A nanobody that is to hold this face of a CopG family transcriptional regulator from Gammaproteobacteria has to satisfy two kinds of surface at once. One is greasy and built largely from helices, with leucines, an isoleucine and tyrosines that reward close, water-excluding contact. The other is charged, with several glutamates scattered around the greasy part and a single arginine near the chain's end. A side chain that suits one patch may be wasted or repelled a few ångströms away. Everything reported here, structures and binding effects alike, is computed; none of it has been measured.

Target, the CopG family regulator (possibly one domain of it): MPNKTKVSFAVPTNLKNELQEHVIKDGYGLRGKSKWISEAVESLFEYNEFLELISYSDEMYGFDQIETAVLDYSLKHKLDKAVVEIRKEFPTLEGVKSRIMRTAVLQRILRS

Starting nanobody, the first reference: EVQLVESGGGLVQAGGSLRLSCVASGIISGLIFIAWYRQPPGNERDWVATIIPKNTEYADSVKGRFTVSRDNAKNTLYLQMNSLEPEDTATYYCWDAQRSIWGQGTLVTVSS

The two are predicted to dock like this:
């Protein structure tokens, strides 16, 4: 099995555009998008009570774009574990993986 | 339409205090992923502070002097600015990352 894996998630056009702009502004190249997103996911998992953060309503409209990131296996494992934990705590939430990925991107953009 | 409106700016002496407000109109679910930015005259916008539920962060230049708070019932965020310095002179903006909207800004002028 590869030590890296592809993760896809739905995003609105505005978030996709902001992500692209920040990848450029932060000095990442075309190959650097997955690294930028991976770092965002790692930093989200370090947030105080991040499970509760994910539970807040996602007010974004128009999930009409797909973003893809290549994550190493250890981070993918953390993501899968977080999905399980969130579903246990908030069993009615839909799209938990995509919600984690979007929230990771959002919080990193907000800290720039 | 959906709008963010900042208010509370003005002229203040160095060492003084101001409290800025950011009020959302037309937003039903509240202000969840928000940041304050400022734009000094003739310069680019700089990040000031981020408030996300259970998490706040500040730029090093304002730590200990500026405090963010939230009143969810009023869809309002506050930026309390204490110990103001002339270098804090700027137009202050709030930004809603989920909706990718900016407020109009409120001018703060700190005189020596």
């Amino acid at each position: 099995m590869p030590n890296k894996t592809k993760v896809s998630f739905a995003v609105p056009t505005n978030l996709k555009n902001e992500l692209q702009e920040h990848v450029i502004k932060d000095g990442y190249g075309l190959r650097g998008k997955s690294k930028w997103i991976s770092e965002a996911v790692e930093s989200l998992f370090e947030y105080n009570e991040f499970l509760e953060l994910i539970s807040y309503s996602d007010e974004m409209y128009g999930f009409d774009q797909i973003e893809t990131a290549v994550l190493d296996y250890s981070l993918k494992h953390k993501l899968d574990k977080a999905v399980v934990e969130i579903r246990k705590e908030f069993p009615t939430l839909e799209g938990v993986k995509s919600r984690i990925m979007r929230t990771a991107v959002l919080q990193r953009i907000l800290r720039s | 339409e959906v709008q963010l409106v900042e208010s509370g700016g003005g002229l203040v002496q160095a060492g003084g205090s101001l409290r800025l407000s950011c009020v959302a109109s037309g937003i039903i679910s509240g202000l969840i992923f928000i940041a304050w930015y400022r734009q000094p005259p003739g310069n680019e916008r700089d990040w000031v502070a981020t408030i996300i539920p259970k998490n706040t962060e500040y730029a090093d230049s304002v730590k200990g002097r500026f405090t963010v708070s939230r009143d969810n019932a009023k869809n309002t965020l506050y930026l309390q600015m204490n110990s103001l310095e002339p270098e804090d002179t700027a137009t202050y903006y709030c930004w809603d990352a989920q909706r990718s909207i900016w407020g109009q800004g409120t001018l703060v002028t700190v005189s020596s």

Residues are numbered sequentially along each chain, not by an antibody scheme. On the target, the greasy part centers on Leu53, Leu106, Ile109 and Leu110, with Tyr56 nearby; the acidic residues are Glu18, Glu49, Glu52 and Glu59, and the arginine is Arg111. In the starting model, the binder's Phe33 (CDR1), Ile52 (CDR2) and Trp95 (CDR3) all pack against Leu110. Around them, Lys54 pairs with Glu49 and Glu52, Glu57 with Arg111, and Arg99 with Glu59.

The first mutant carries Glu57Asp, in CDR2. It is predicted to bind better than the starting design and becomes the reference. Glu57 packs against the target's Arg111 and forms a salt bridge with it, and Asp57 does both as well. The acid is one carbon shorter but keeps its charge, which probably explains why the pairing survives; the contacts do not show where the gain comes from.

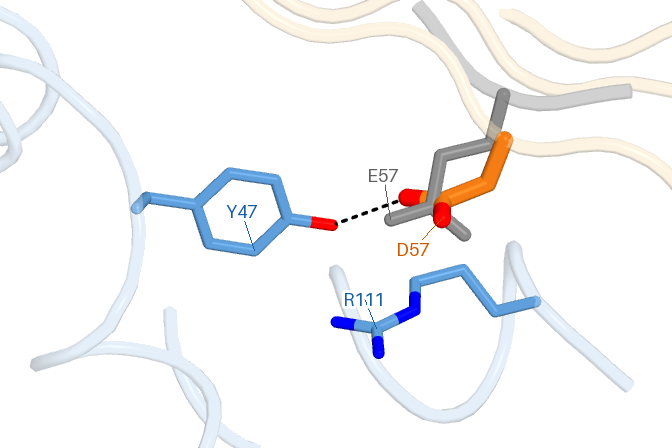
Glu57Asp beside target residues Tyr47 and Arg111, with the old side chain in gray, the new one in orange and the target's residues in blue. Each close-up shows one of several predicted models, with close polar atoms joined by dashes; the description keeps to bonds found in a majority of the models.

Next come Trp95Val + Gln98Ile, both in CDR3. This mutant ranks far lower than the reference, which stays in place. In the reference, Trp95 packs on the target's Ile109 and Leu110, while the side chain of Gln98 hydrogen-bonds to the backbone of Ser57. Neither replacement is placed with confidence, so their new contacts cannot be read. A plausible reason is the joint loss of a broad aromatic surface and a polar group, though the pair cannot be separated.

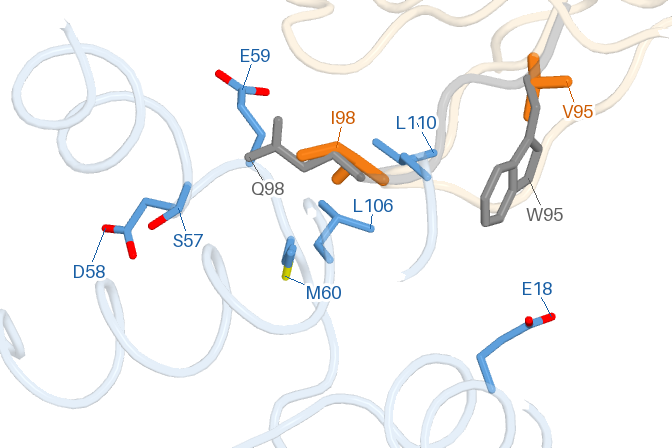
Trp95Val + Gln98Ile, drawn with target residues Glu18, Ser57, Asp58, Glu59, Met60, Leu106 and Leu110.

Ala97Val + Arg99Asp also falls in CDR3, and it too is predicted to bind far worse; the reference is unchanged. Ala97 had packed on the target's Leu106 and Leu110, and Arg99 had formed a salt bridge with Glu59. The model gives no trustworthy position for either new side chain. Asp99 would bring a negative charge to a place where the target already has one, which likely hurts, but Val97 may contribute to the loss.

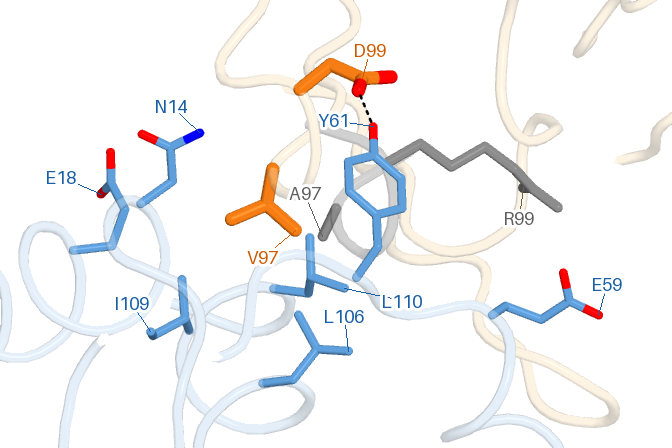
Ala97Val + Arg99Asp, drawn with target residues Asn14, Glu18, Glu59, Tyr61, Leu106, Ile109 and Leu110.

Back in CDR2, Pro53Leu is predicted to be harmless: the mutant ranks level with the reference and is not carried forward. Pro53 packs on the target's Leu53 and Tyr56; the binder's new Leu53 keeps both and adds Glu52. Elsewhere, Asn55 loses its hydrogen bond to the backbone of Asn48. The extra greasy contact seems to buy little, perhaps because part of it lies against a charged residue.

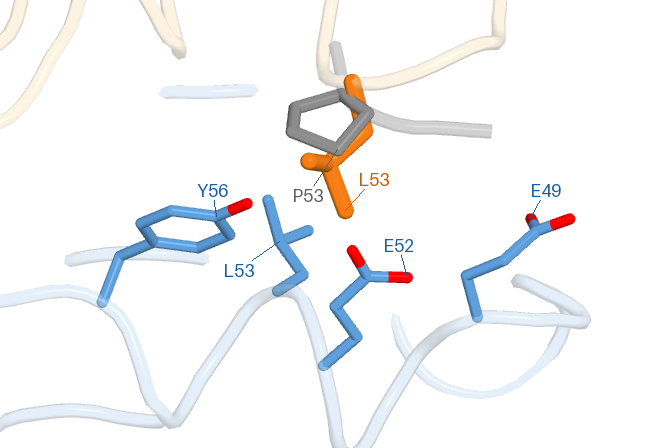
Pro53Leu beside target residues Glu49, Glu52, Leu53 and Tyr56.

Ile32Asn + Pro53Gly joins a CDR1 substitution to one in CDR2. The mutant ranks higher than the reference and replaces it. Asn32 still packs on the target's Tyr56, as Ile32 did, whereas Gly53 makes only slight contact with Leu53 and Tyr56. Meanwhile the backbone of Ser29 gains a hydrogen bond to Glu59, and Ile52 now packs on Leu110 and Arg111. These gains may outweigh what the proline gave up, but the share of each substitution is unknown.

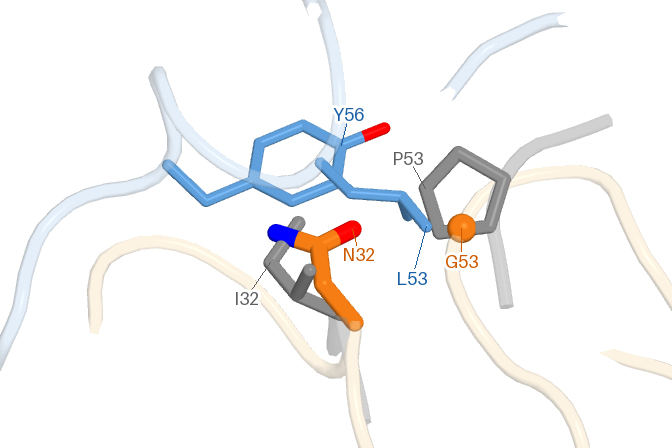
Ile32Asn + Pro53Gly beside target residues Leu53 and Tyr56.

With Ile34Met + Asn55Val, in CDR1 and CDR2, the mutant is again predicted to bind better, and it becomes the reference. Residue 34 only grazes the target's Leu110 before and after. Position 55 changes more: Asn55 packs on Tyr47, while Val55 packs on Glu49, Glu52 and Leu53. The whole binder also shifts, so that Asn32 hydrogen-bonds to Glu59 and Phe33 reaches Glu59 and Met60. A small greasy side chain near Leu53 is a reasonable source of the gain, though Met34 and the shift cannot be ruled out.

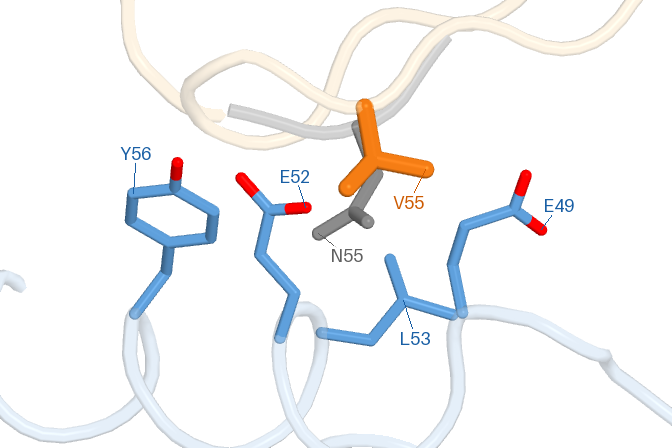
Asn55Val beside target residues Glu49, Glu52, Leu53 and Tyr56, with the old binder laid onto the new pose.

Trp95His tests the CDR3 tryptophan alone. The mutant ranks about equal to the reference, which is kept. Trp95 packs on the target's Glu18, Ile109 and Leu110; His95 gives up that packing and hydrogen-bonds to Glu18 instead. The polar contact may offset the smaller ring's lost greasy surface.

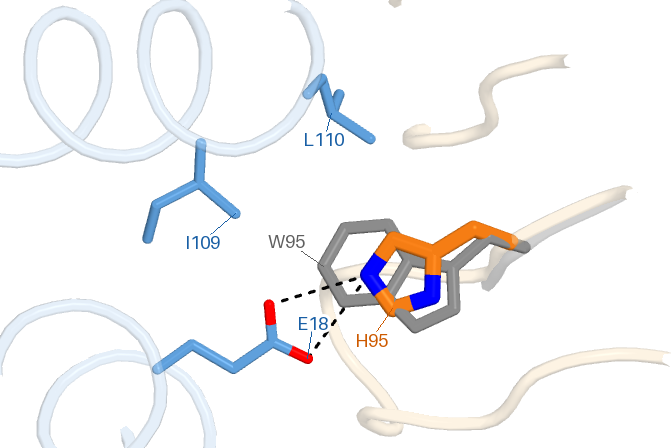
Trp95His beside target residues Glu18, Ile109 and Leu110.

Val55Asn + Gln98Met, in CDR2 and CDR3, is predicted to be very harmful, and the reference stands. Asn55 goes back to packing on the target's Tyr47, leaving Glu49, Glu52 and Leu53. Gln98 had hydrogen-bonded through its side chain to the backbone of Tyr61 and through its own backbone to Asn14; Met98 packs on Glu59, Met60 and Leu106 without those bonds. The pose shifts as well. Methionine cannot replace the amide's hydrogen bonding, a likely part of the loss, but both substitutions may matter.

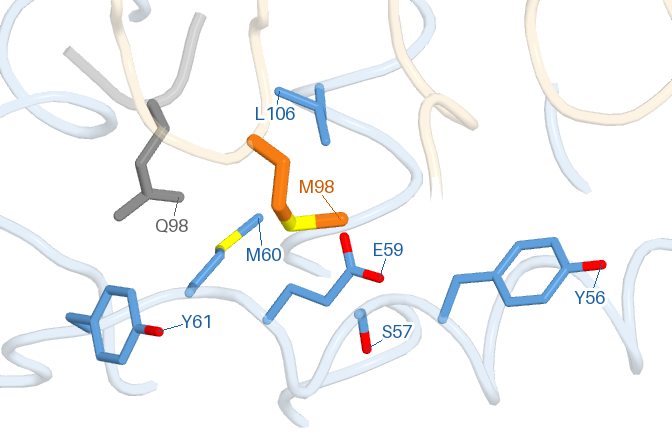
Gln98Met beside target residues Tyr56, Ser57, Glu59, Met60, Tyr61 and Leu106.

Thr50Ser, in CDR2, leaves the predicted ranking essentially unchanged, and the reference is retained. Both side chains pack on the target's Leu110. The two are small and carry a hydroxyl, so a near-neutral result is unsurprising. Trp47 gains contacts with Leu110 while Ala97 loses its own.

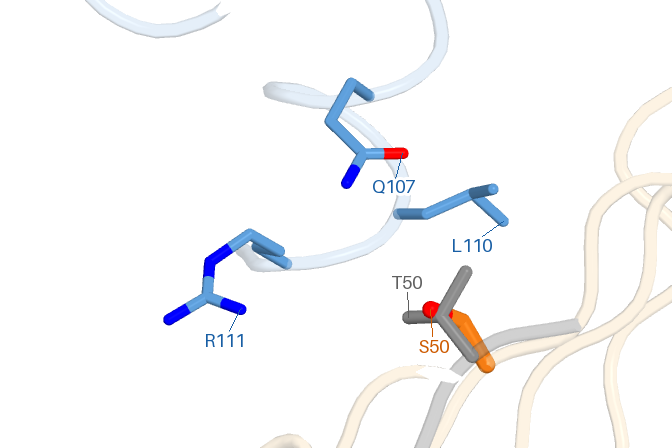
Thr50Ser beside target residues Gln107, Leu110 and Arg111.

Two CDR1 substitutions, Ser29Asn + Phe33Lys, give a mutant that ranks far below the reference, so nothing is carried forward. Ser29 had only grazed the target's Tyr61, and Asn29 has no lasting contact. Phe33 packs on Tyr56, Glu59, Met60 and Leu106; Lys33 keeps Leu106, adds Ser57 and Asp58, and forms a salt bridge with Asp58. That new charge pair apparently does not repay the lost aromatic packing, which is the larger visible change.

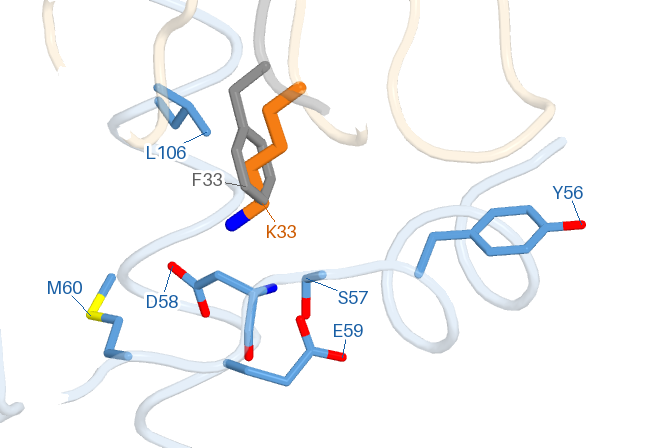
Phe33Lys beside target residues Tyr56, Ser57, Asp58, Glu59, Met60 and Leu106.

Val55Leu is a single substitution in CDR2. It is predicted to bind far worse, and the reference remains. Val55 packs on the target's Glu49, Glu52 and Leu53, but Leu55 holds no steady contact with the target, and Phe33 loses Glu59 and Met60. Both side chains are greasy, so the inference is one of size: the larger one seems not to be accommodated here.

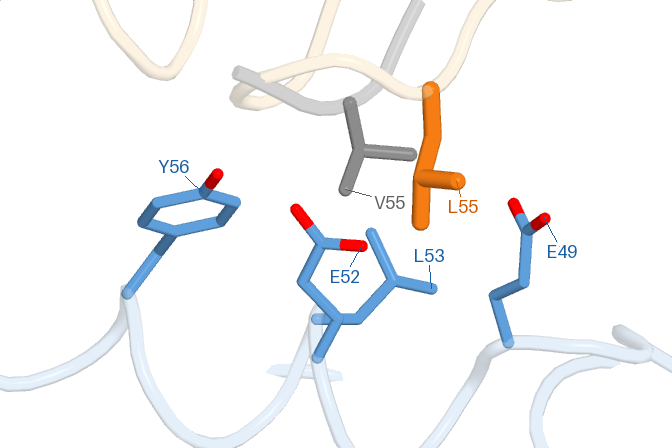
Val55Leu beside target residues Glu49, Glu52, Leu53 and Tyr56.

Ala35Gly, in CDR1, is predicted to be helpful, and the mutant becomes the reference. Residue 35 barely meets the target's Leu110 in either form, so its own contacts do not explain the gain. Changes appear elsewhere: the side chain of Gln98 gains a hydrogen bond to the backbone of Glu59, and Ile52 packs on Gln107, while Asn32 packs on Glu59 rather than hydrogen-bonding to it.

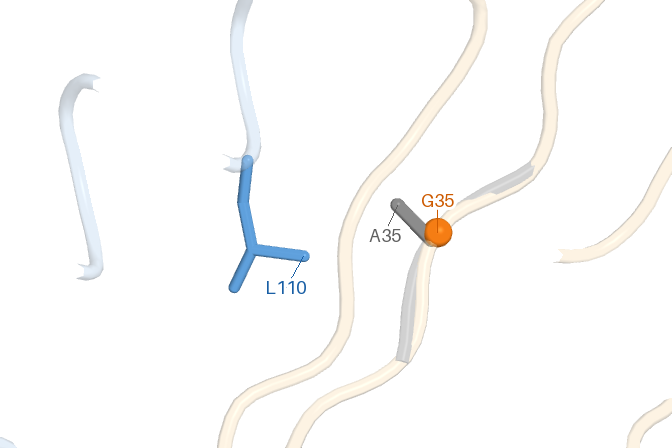
Ala35Gly beside target residue Leu110.

Gly53Tyr + Asp57Glu changes two CDR2 positions. The mutant ranks far lower, and the reference holds. Tyr53 packs on the target's Tyr56 and Glu59, so added contact is no guarantee of a better prediction. Glu57 keeps its packing on Tyr47 and its salt bridge with Arg111, but loses the hydrogen bond that Asp57 makes to Tyr47. Tyrosine's bulk may disturb its surroundings, since Phe33 loses Tyr56 and Ile52 loses Gln107; the two effects remain entangled.

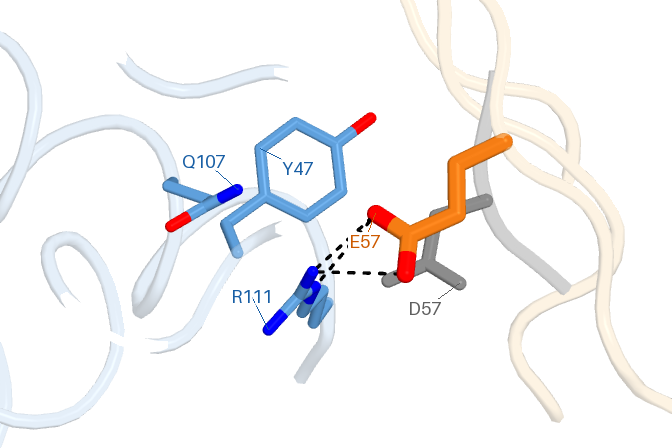
Asp57Glu beside target residues Tyr47, Gln107 and Arg111.

Phe33Ile + Asp57Lys, spanning CDR1 and CDR2, is likewise predicted to bind far worse and leaves the reference as it was. Ile33 still packs on the target's Met60 and Leu106 but no longer on Tyr56 or Glu59. Lys57 still packs on Tyr47, yet both the hydrogen bond to Tyr47 and the salt bridge with Arg111 are gone. Placing a positive charge near Arg111 is an evident liability, though the loss of the aromatic ring may count too.

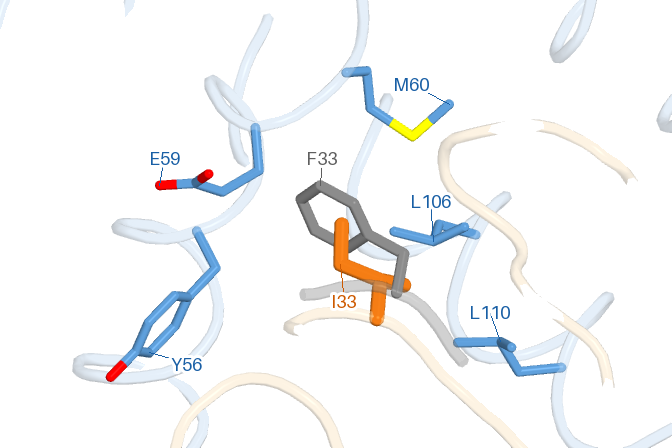
Phe33Ile beside target residues Tyr56, Glu59, Met60, Leu106 and Leu110.

Val55Glu, in CDR2, is predicted to be harmful, and the reference is kept. Glu55 leaves the target's Glu49, Glu52 and Leu53, packs on Tyr47 and hydrogen-bonds to the backbone of Asn48. Phe33 also loses Glu59 and Met60. A negative charge is poorly suited to a site next to two glutamates, which may be why the side chain settles elsewhere.

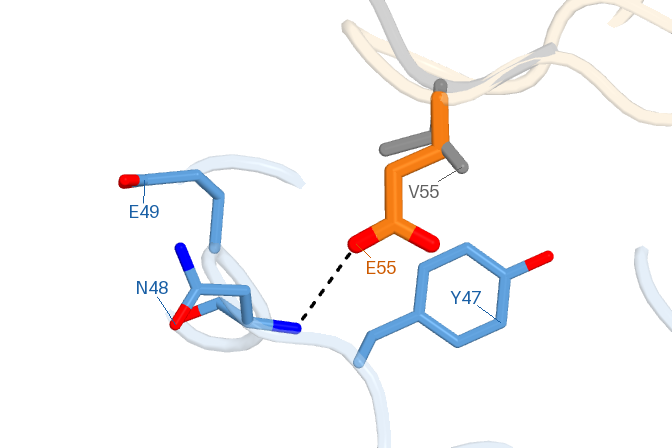
Val55Glu beside target residues Tyr47, Asn48 and Glu49, with the old binder laid onto the new pose.

Trp95Ile, in CDR3, ranks far below the reference and is not adopted. Trp95 packs on the target's Glu18, Ile109 and Leu110, whereas Ile95 keeps no steady contact with any of them. Isoleucine is greasy but lacks the ring's broad surface, and unlike histidine it cannot make a polar contact with Glu18.

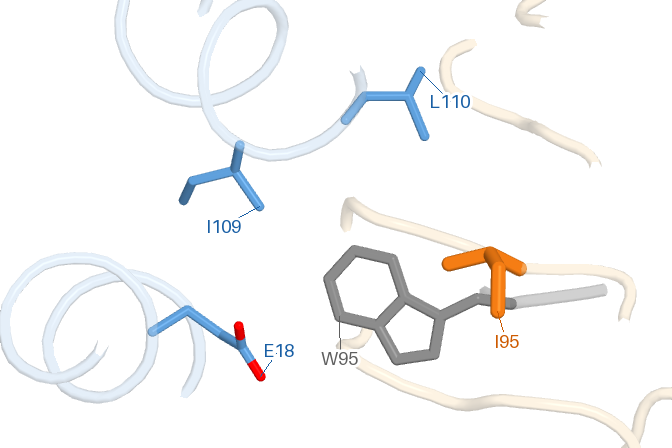
Trp95Ile beside target residues Glu18, Ile109 and Leu110.

The overall best is therefore the mutant that took Ala35Gly. Relative to the starting nanobody it carries Ile32Asn, Ile34Met, Ala35Gly, Pro53Gly, Asn55Val and Glu57Asp. It is predicted to bind far better than the start, and its modelled interface is confident.

Best-ranked nanobody: EVQLVESGGGLVQAGGSLRLSCVASGIISGLNFMGWYRQPPGNERDWVATIIGKVTDYADSVKGRFTVSRDNAKNTLYLQMNSLEPEDTATYYCWDAQRSIWGQGTLVTVSS

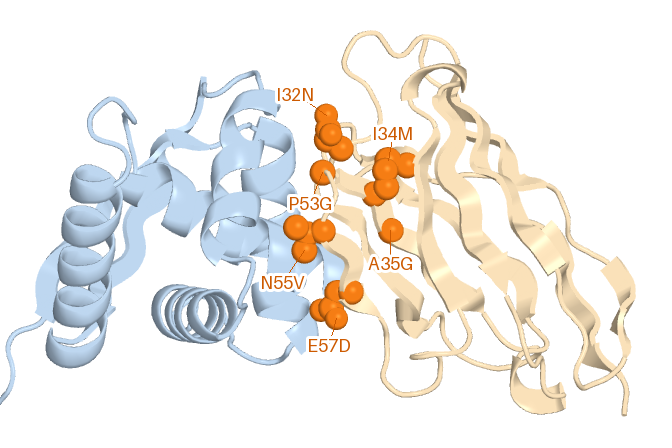
The whole final complex, with the target in pale blue, the binder in pale orange and the side chains that differ from the start as orange spheres.

For this target, the predictions favor a binder with an aromatic side chain at position 95, facing Glu18, Ile109 and Leu110. Tryptophan and histidine rank alike there, isoleucine ranks far lower, and valine fares badly in a pair. Phenylalanine at 33 also looks valuable against Tyr56, Glu59, Met60 and Leu106, although lysine and isoleucine were tried only alongside other substitutions.

Position 55 favors a small greasy side chain: valine outranks both leucine and glutamate in single substitutions, while the evidence against asparagine comes from pairs. Position 57 needs a negative charge for Arg111, and aspartate is preferred to glutamate in the one clean comparison; lysine there is best avoided, with the caution that it was tested in a pair. At 98, glutamine's hydrogen bonding appears worth keeping, and at 99 a positive charge suits Glu59, but these lessons too rest on paired substitutions.

Other positions are more forgiving or less clear. Threonine and serine are equivalent at 50. At 53, proline and leucine rank alike, glycine appears in a better pair and tyrosine in a much worse one, so filling that space brings no evident benefit. Glycine at 35 is favored over alanine for reasons the contacts leave open. Overall, the predictions favor broad aromatic packing on the greasy surface, charges that complement the target's own, and restraint in size where CDR2 meets Leu53; they warn against counting any new contact as a gain in itself.